How does a binder grip a surface where charged side chains, greasy patches and strand backbone lie side by side? This site on a Methanoregula acylphosphatase poses that problem, since covering polar groups costs them their hydrogen bonds to water.

Target sequence: MMRATLVATGKVQGVGYRQFVSVCAHNHGLHGTVQNMPDGSVQIIAEGSLAALDEFARLVWAHGEPEILVDGMQITQGEATGEFKGFWVKW

Starting nanobody: QVQLVESGGGLVQAGGSLRLACIASGRTDTIYEMAWFRQAPGKEREFVAAIGLLGALTYYGESVKGRFTISRDNAKNTVYLQMNRLKPEDTAVYFCAAGRPSYSDPYLPESYEFWGQGTQVTVSS

Predicted starting complex, target first:
């Protein structure tokens, strides 16, 4: 079990991005959170298998979503803590 | 605004090994997939290997599968190609490439927006 922390930049707040990310995480059996950040970015913390995380990281660029524009992604990889029991949108 | 610089090329005898590196700089937060392609004189550019952002998803050309290993170290913004059991037909200029996630086919050169200048690998018989 691994953890990926992703910080997405672009037109990512107020456009349905957190809900989009939550759906992707559920579809891949990932646990964690997604949260708008004060600087306009979105932080995603996801835990699961490395293969699921790698595919998730591709999908959260939101290609094909007309309202969402991800123009950058910073990612940090580490070991899962197991602290998350689902995937939640945080405030 | 991404620059890719390859290193590690050279002359090696058949059966030998080389390790190529590609260091990415600039707006590296704009790329997801990184790859190696190669081009021998008079031939079309050939897909060698590709790797996803987290290093779990890897893809190989059929001619190199089992002999080459792609890996990445995101802390160093570097992708590696470990080339083992080299053959004279592996002689080519090896290019590093990087693409945005909106390009979904890792085997195609059109999926990659940024390219290095290449490093020569020569395998003598």
């Amino acid at each position: 079990m691994m953890r990926a922390t992703l910080v997405a930049t672009g037109k990512v707040q107020g456009v349905g991005y957190r809900q989009f990310v939550s759906v992707c995480a559920h579809n891949h059996g990932l646990h964690g959170t997604v949260q708008n950040m004060p600087d306009g970015s979105v932080q995603i913390i996801a835990e699961g298998s490395l293969a699921a995380l790698d595919e998730f990281a591709r999908l959260v660029w939101a290609h094909g979503e007309p309202e969402i524009l991800v123009d950058g992604m910073q990612i940090t990889q580490g070991e899962a803590t197991g602290e998350f029991k689902g995937f939640w949108v945080k405030w | 605004q991404v620059q890719l610089v390859e290193s590690g090329g050279g002359l090696v005898q058949a059966g030998g090994s080389l390790r190529l590196a590609c260091i990415a700089s600039g707006r590296t937060d704009t790329i997801y997939e990184m790859a190696w392609f190669r081009q021998a004189p008079g031939k079309e550019r050939e897909f060698v290997a590709a790797i996803g952002l987290l290093g779990a998803l890897t893809y190989y050309g059929e001619s190199v599968k089992g002999r080459f290993t792609i890996s990445r170290d995101n802390a160093k913004n570097t992708v590696y190609l470990q080339m083992n059991r080299l053959k004279p037909e592996d002689t080519a200029v090896y290019f590093c490439a990087a693409g945005r996630p909106s390009y979904s086919d890792p085997y195609l050169p059109e999926s990659y927006e940024f390219w290095g200048q290449g490093t020569q690998v020569t395998v003598s018989s």

All structures and binding effects here are computed predictions, not experimental findings. Numbering runs sequentially along each chain rather than by antibody convention. Substitutions are made in the binder, and the parent is the best design so far.

## Variant 1

Binder Thr30 in CDR1 grazes target Trp61 and Asp71, while Ser102 in CDR3 grazes target His63. True or false: p.Thr30Ile with p.Ser102Gly would outperform the parent?

False, the two are predicted to tie, so the parent stays. Both new residues make only glancing contact, which probably explains the indifference.

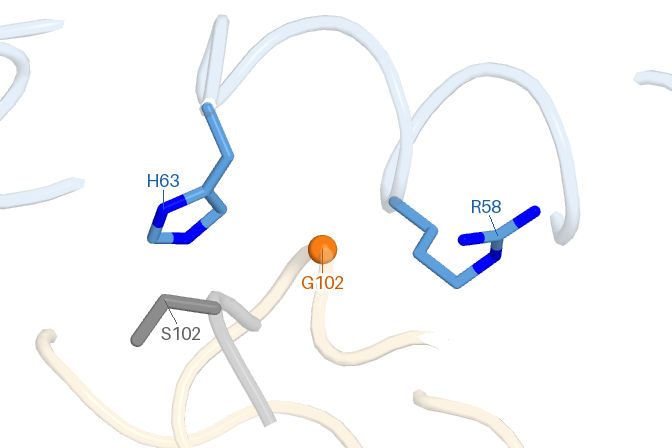
p.Ser102Gly beside target Arg58 and His63, with the old side chain gray, the new orange and target residues blue. Dashes in these pictures mark polar contacts in a single prediction; a bond that most other predictions lack is treated as absent in the text.

## Variant 2

Binder Ile31 in CDR1 has no stable contact. Leu54 in CDR2 nestles against target Leu50, Leu53, Asp54, Ile75 and Gln77, and its backbone hydrogen-bonds to that aspartate. What do p.Ile31Glu and p.Leu54Asp do to the interaction?

They loosen it in the model, and no reliable pose emerges. Charge on a largely greasy patch is a plausible cause, but either substitution could contribute.

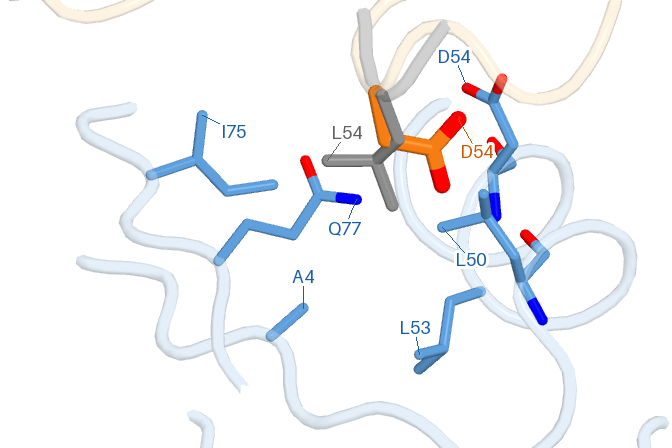
p.Leu54Asp, overlaid on the parent's pose, near target Leu50, Leu53, Asp54 and Ile75.

## Variant 3

Binder Ser102 only brushes target His63. Would you keep or drop p.Ser102Thr?

Either way, predicted binding hardly shifts, and the parent stays. Threonine skims target Arg58 and His63, so its extra methyl group apparently buries little.

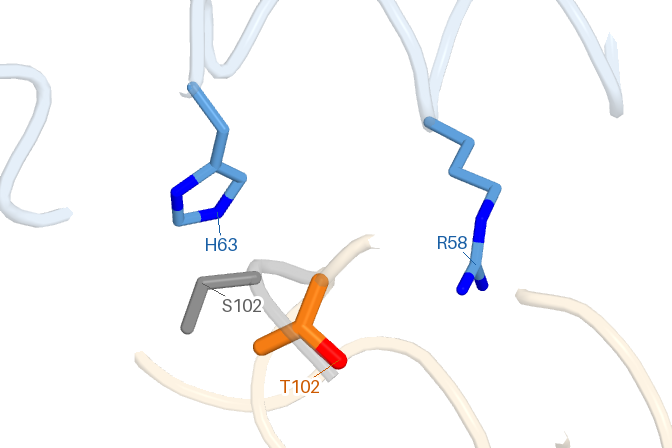
p.Ser102Thr beside target Arg58 and His63.

## Variant 4

Binder Gly55 in CDR2 hydrogen-bonds through its backbone to target Asp54. Would p.Gly55Arg bind better or worse than the parent?

Worse, by prediction. The variant cannot be placed with confidence, so contacts offer no explanation. A bulky side chain may distort the turn around the aspartate.

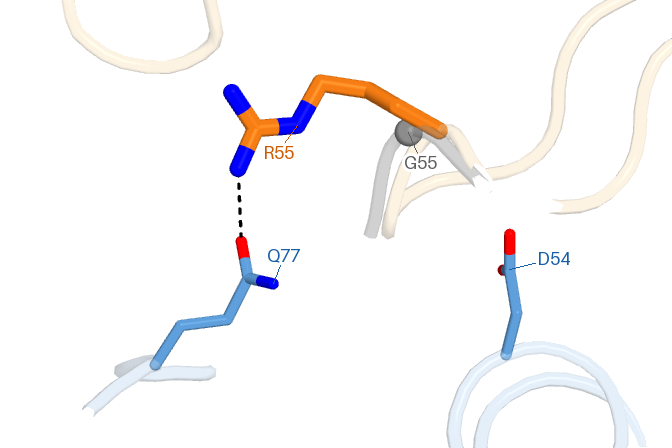
p.Gly55Arg near target Asp54 and Gln77.

## Variant 5

Binder Gly52 in CDR2 scarcely reaches target Asp54. In which direction does p.Gly52Ser push binding?

Sharply upward in the model, and this variant becomes the parent. Serine hydrogen-bonds to target Asp54, and pairing a hydroxyl with that carboxylate probably drives the gain.

Other contacts shift too. Binder Arg27 bonds to the backbone of target Asp71, and binder Tyr103 settles against target Arg58, while binder Leu53 and Leu57 lose their backbone bonds to target Asp54.

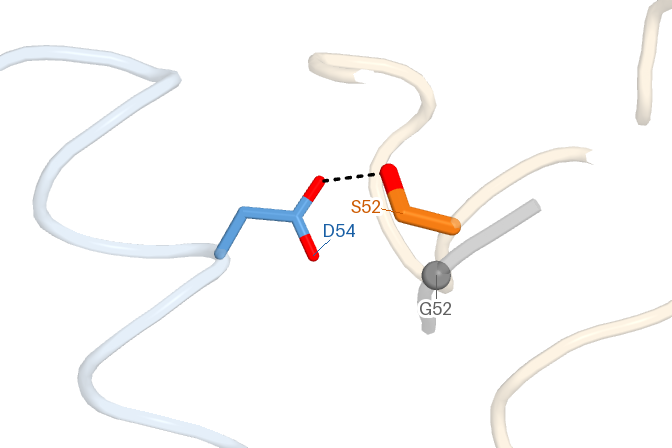
p.Gly52Ser beside target Asp54.

## Variant 6

Binder Ser52 bonds to target Asp54, while Tyr103 in CDR3 lies against target Glu55 and Arg58, hydrogen-bonding to the glutamate. Are p.Ser52Gly and p.Tyr103Ser tolerated without loss of affinity?

No, much predicted affinity is lost. Both positions keep only faint contact, although binder Leu53 and Leu57 regain their backbone bonds. Undoing the previous gain could explain the fall, leaving the tyrosine's share uncertain.

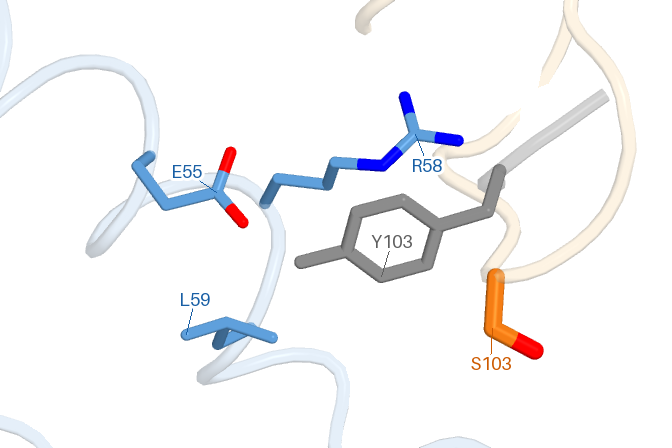
p.Tyr103Ser near target Glu55, Arg58 and Leu59.

## Variant 7

Binder Leu54 now rests on target Leu53, Asp54 and Gln77, with its backbone bond intact. True or false: p.Leu54Asp alone would outperform the parent?

False, it is predicted to underperform badly, with no dependable pose. This substitution is therefore damaging by itself, probably because it removes nonpolar packing and sets a negative charge beside target Asp54.

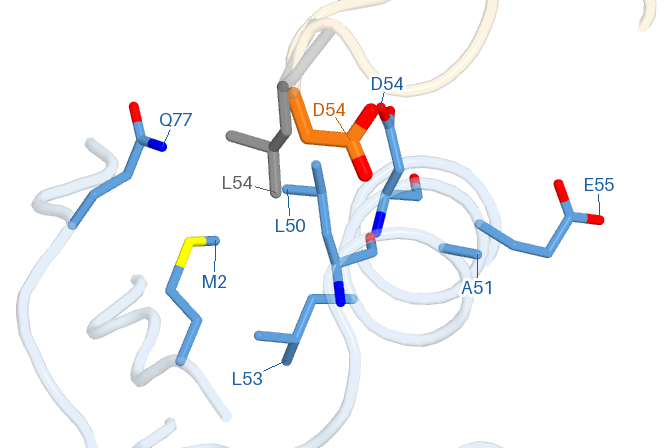
p.Leu54Asp, overlaid on the parent's pose, near target Leu53, Asp54 and Gln77.

## Variant 8

Binder Asp29 in CDR1 pairs backbones with target Met73 and touches target Gln74. Pro101 in CDR3 lies against target Trp61 and His63, with a backbone bond to the histidine. What do p.Asp29Thr and p.Pro101Phe do to the interaction?

They greatly loosen the modelled interaction, leaving the pose unresolved. Losing proline's rigid ring may unsettle CDR3, though the two effects cannot be separated.

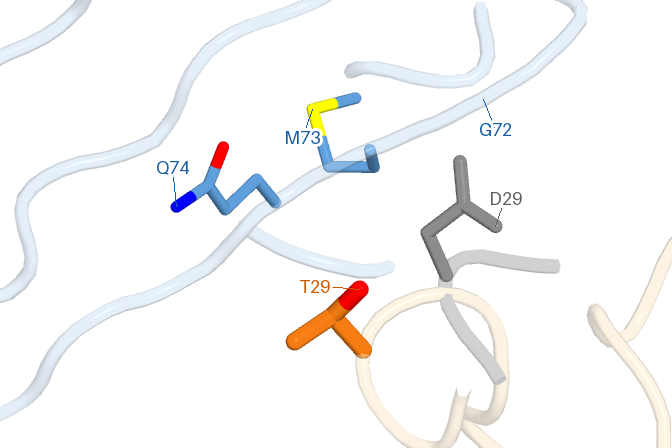
p.Asp29Thr beside target Gly72, Met73 and Gln74.

## Variant 9

Binder Ser102 now makes a backbone hydrogen bond to target Arg58. Would you keep or drop p.Ser102Ile?

Either way, expected binding is about the same, so the parent stays. Isoleucine retains the bond and adds packing against target His63, yet side-chain identity seems to matter little here.

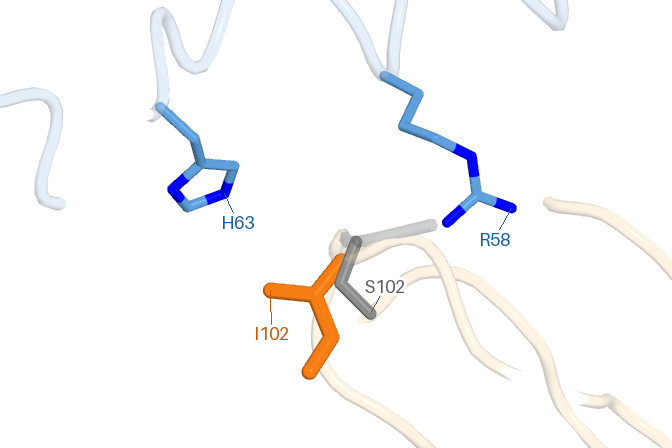
p.Ser102Ile beside target Arg58 and His63.

## Variant 10

Binder Leu53 in CDR2 contacts target Ile75, and binder Tyr103 engages target Glu55 and Arg58. Would p.Leu53His with p.Tyr103Asn bind better or worse than the parent?

Worse, the model predicts. Histidine still meets target Ile75, while asparagine trades the tyrosine's contacts for a hydrogen bond to target Arg58. Lost aromatic packing or added polarity beside the isoleucine could be responsible.

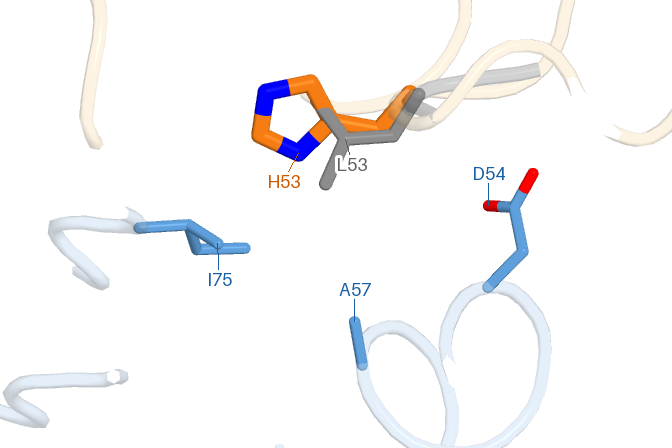
p.Leu53His near target Asp54, Ala57 and Ile75.

## Variant 11

Neither binder Ile31 nor Asp105 in CDR3 touches the target consistently. In which direction do p.Ile31Thr and p.Asp105Asn push binding?

Strongly upward, by prediction, and both pass into the new parent. Binder Thr31 pairs backbones with target Met73, leans on target Ile75 and hydrogen-bonds to its backbone. Binder Thr30 gains contact with target Trp61 and a bond to the Met73 backbone, and binder Leu53 reaches target Ala57. Binder Arg27, Asp29 and Tyr32 give up contacts.

A closer fit of CDR1 along the target strand is the likely reason. Binder Asn105 still lacks a steady partner, but an indirect contribution remains possible.

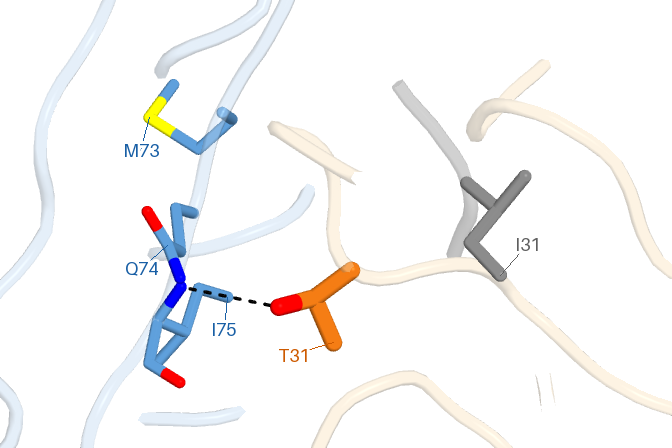
p.Ile31Thr, with the old binder overlaid on the new pose, beside target Met73, Gln74 and Ile75.

## Variant 12

Binder Leu53 touches target Ala57, Arg58 and Ile75, and its backbone again bonds to target Asp54. Binder Tyr103 now rests on target His63. Are p.Leu53Pro and p.Tyr103Phe tolerated without loss of affinity?

No, computed affinity falls steeply. Proline merely grazes target Asp54 and Arg58, while phenylalanine moves onto target Glu55, Arg58 and Leu59. Proline has no backbone NH to donate, a plausible cause, although losing the tyrosine hydroxyl may also matter.

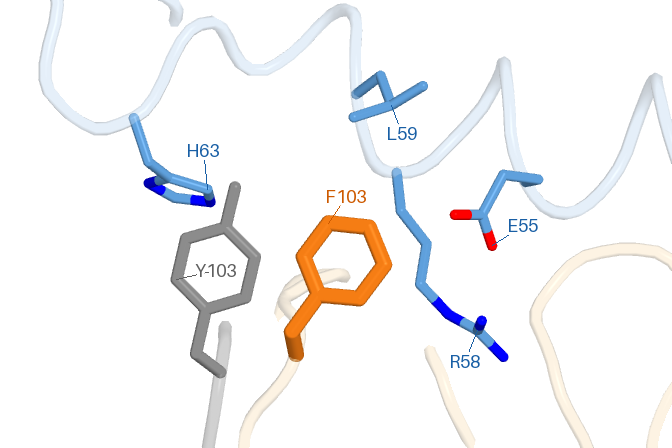
p.Tyr103Phe near target Glu55, Arg58, Leu59 and His63.

## Variant 13

Binder Thr31 holds target Met73 and Ile75, while binder Pro101 meets target Trp61 and His63. True or false: p.Thr31Ile with p.Pro101Tyr would outperform the parent?

False, it is expected to do far worse, and its placement is uncertain. The pair may undo the strand pairing, crowd the tryptophan, or both.

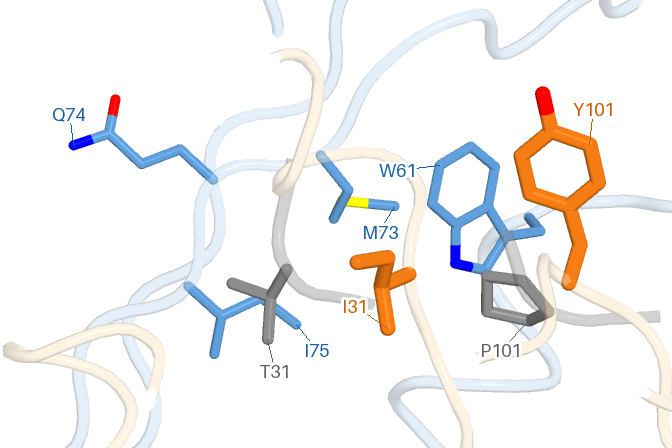
p.Pro101Tyr and p.Thr31Ile near target Trp61, Met73, Gln74 and Ile75.

## Variant 14

Binder Leu54 covers the patch around target Leu50, Leu53 and Ile75, and binder Pro101 sits against target Trp61. What do p.Leu54Gln and p.Pro101Phe do to the interaction?

They loosen it severely in the prediction, which yields no trustworthy pose. Even uncharged glutamine may be too polar for that patch, but replacing the proline could also explain the loss.

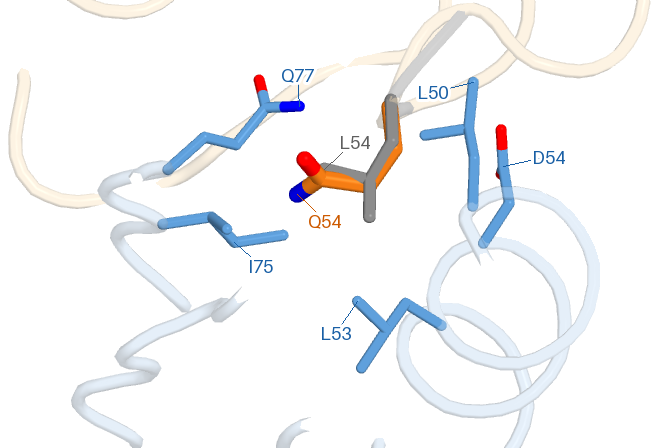
p.Leu54Gln, overlaid on the parent's pose, near target Leu50, Leu53 and Ile75.

## Variant 15

In CDR1, Thr28 brushes target Gln74, while Thr30 touches target Trp61 and bonds to the target's Met73 backbone. Would you keep or drop p.Thr28Leu with p.Thr30Tyr?

Drop it, as predicted binding suffers. Leucine remains peripheral, while tyrosine bonds to target Thr9 and lies along target Gly72, Met73 and Gln74. These contacts may not repay the loss of those made by binder Thr30.

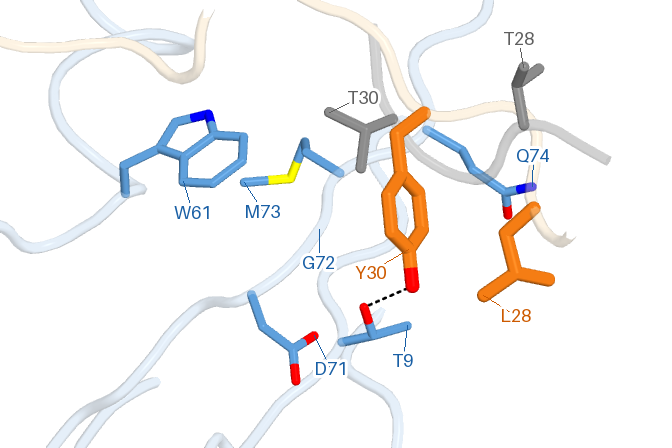
p.Thr30Tyr and p.Thr28Leu near target Thr9, Trp61, Met73 and Gln74.

## Variant 16

Binder Leu53 bonds to target Asp54 and contacts target Ala57, Arg58 and Ile75, while binder Tyr103 leans on target His63. Would p.Leu53Met with p.Tyr103Leu bind better or worse than the parent?

Worse, according to the model. Methionine keeps target Ala57 and Arg58 but loses Ile75 and the backbone bond, and the new leucine only skims target Arg58. A poorer fit at either position could account for this.

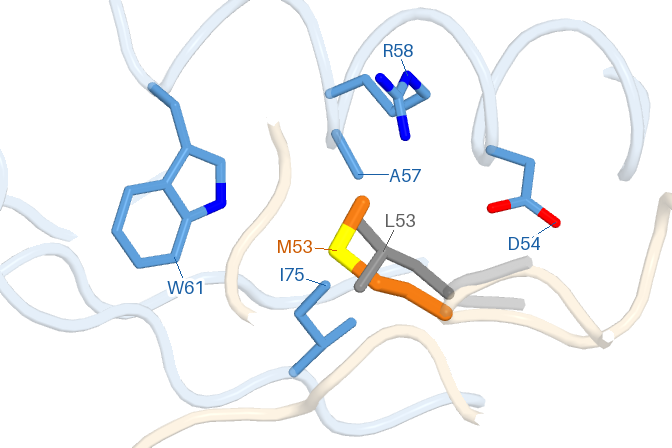
p.Leu53Met near target Asp54, Ala57, Arg58 and Ile75.

## What this target wants

Variant 11 is the best design overall, carrying p.Ile31Thr, p.Gly52Ser and p.Asp105Asn, and is predicted to bind far better than the start.

Final sequence: QVQLVESGGGLVQAGGSLRLACIASGRTDTTYEMAWFRQAPGKEREFVAAISLLGALTYYGESVKGRFTISRDNAKNTVYLQMNRLKPEDTAVYFCAAGRPSYSNPYLPESYEFWGQGTQVTVSS

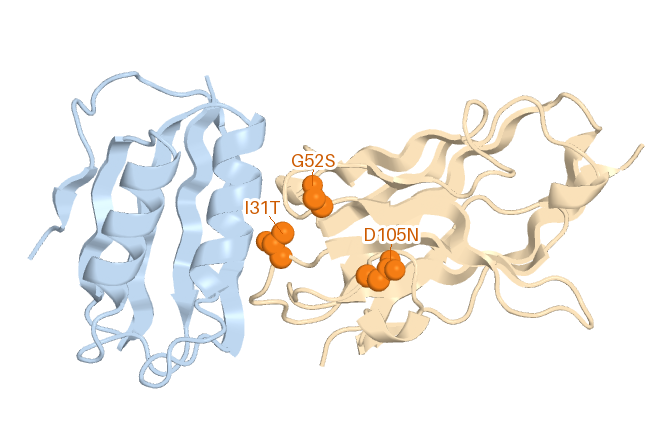
The final complex, with the target pale blue, the binder pale orange and side chains that differ from the start as orange spheres.

The predictions favor a CDR2 that surrounds target Asp54 with hydrogen-bond donors: the Ser52 hydroxyl and the backbone of binder residues 53 to 56. They also favor leucines at binder positions 53 and 54 to cover the neighboring nonpolar surface, and glycine at 55.

In CDR1, small polar threonines at 30 and 31 appear to suit the target strand, although Thr31 gains only in company with Asn105. Binder Glu33 forms a salt bridge with target Arg58, while compact Pro101 and aromatic Tyr103 in CDR3 meet target Trp61 and His63. Binder position 102 accepts several side chains without benefit.

The predictions argue against aspartate at binder position 54 and arginine at 55. Aromatics at 101, tyrosine at 30 and replacements of binder Leu53 or Tyr103 also look unfavorable, but that evidence comes only from paired substitutions.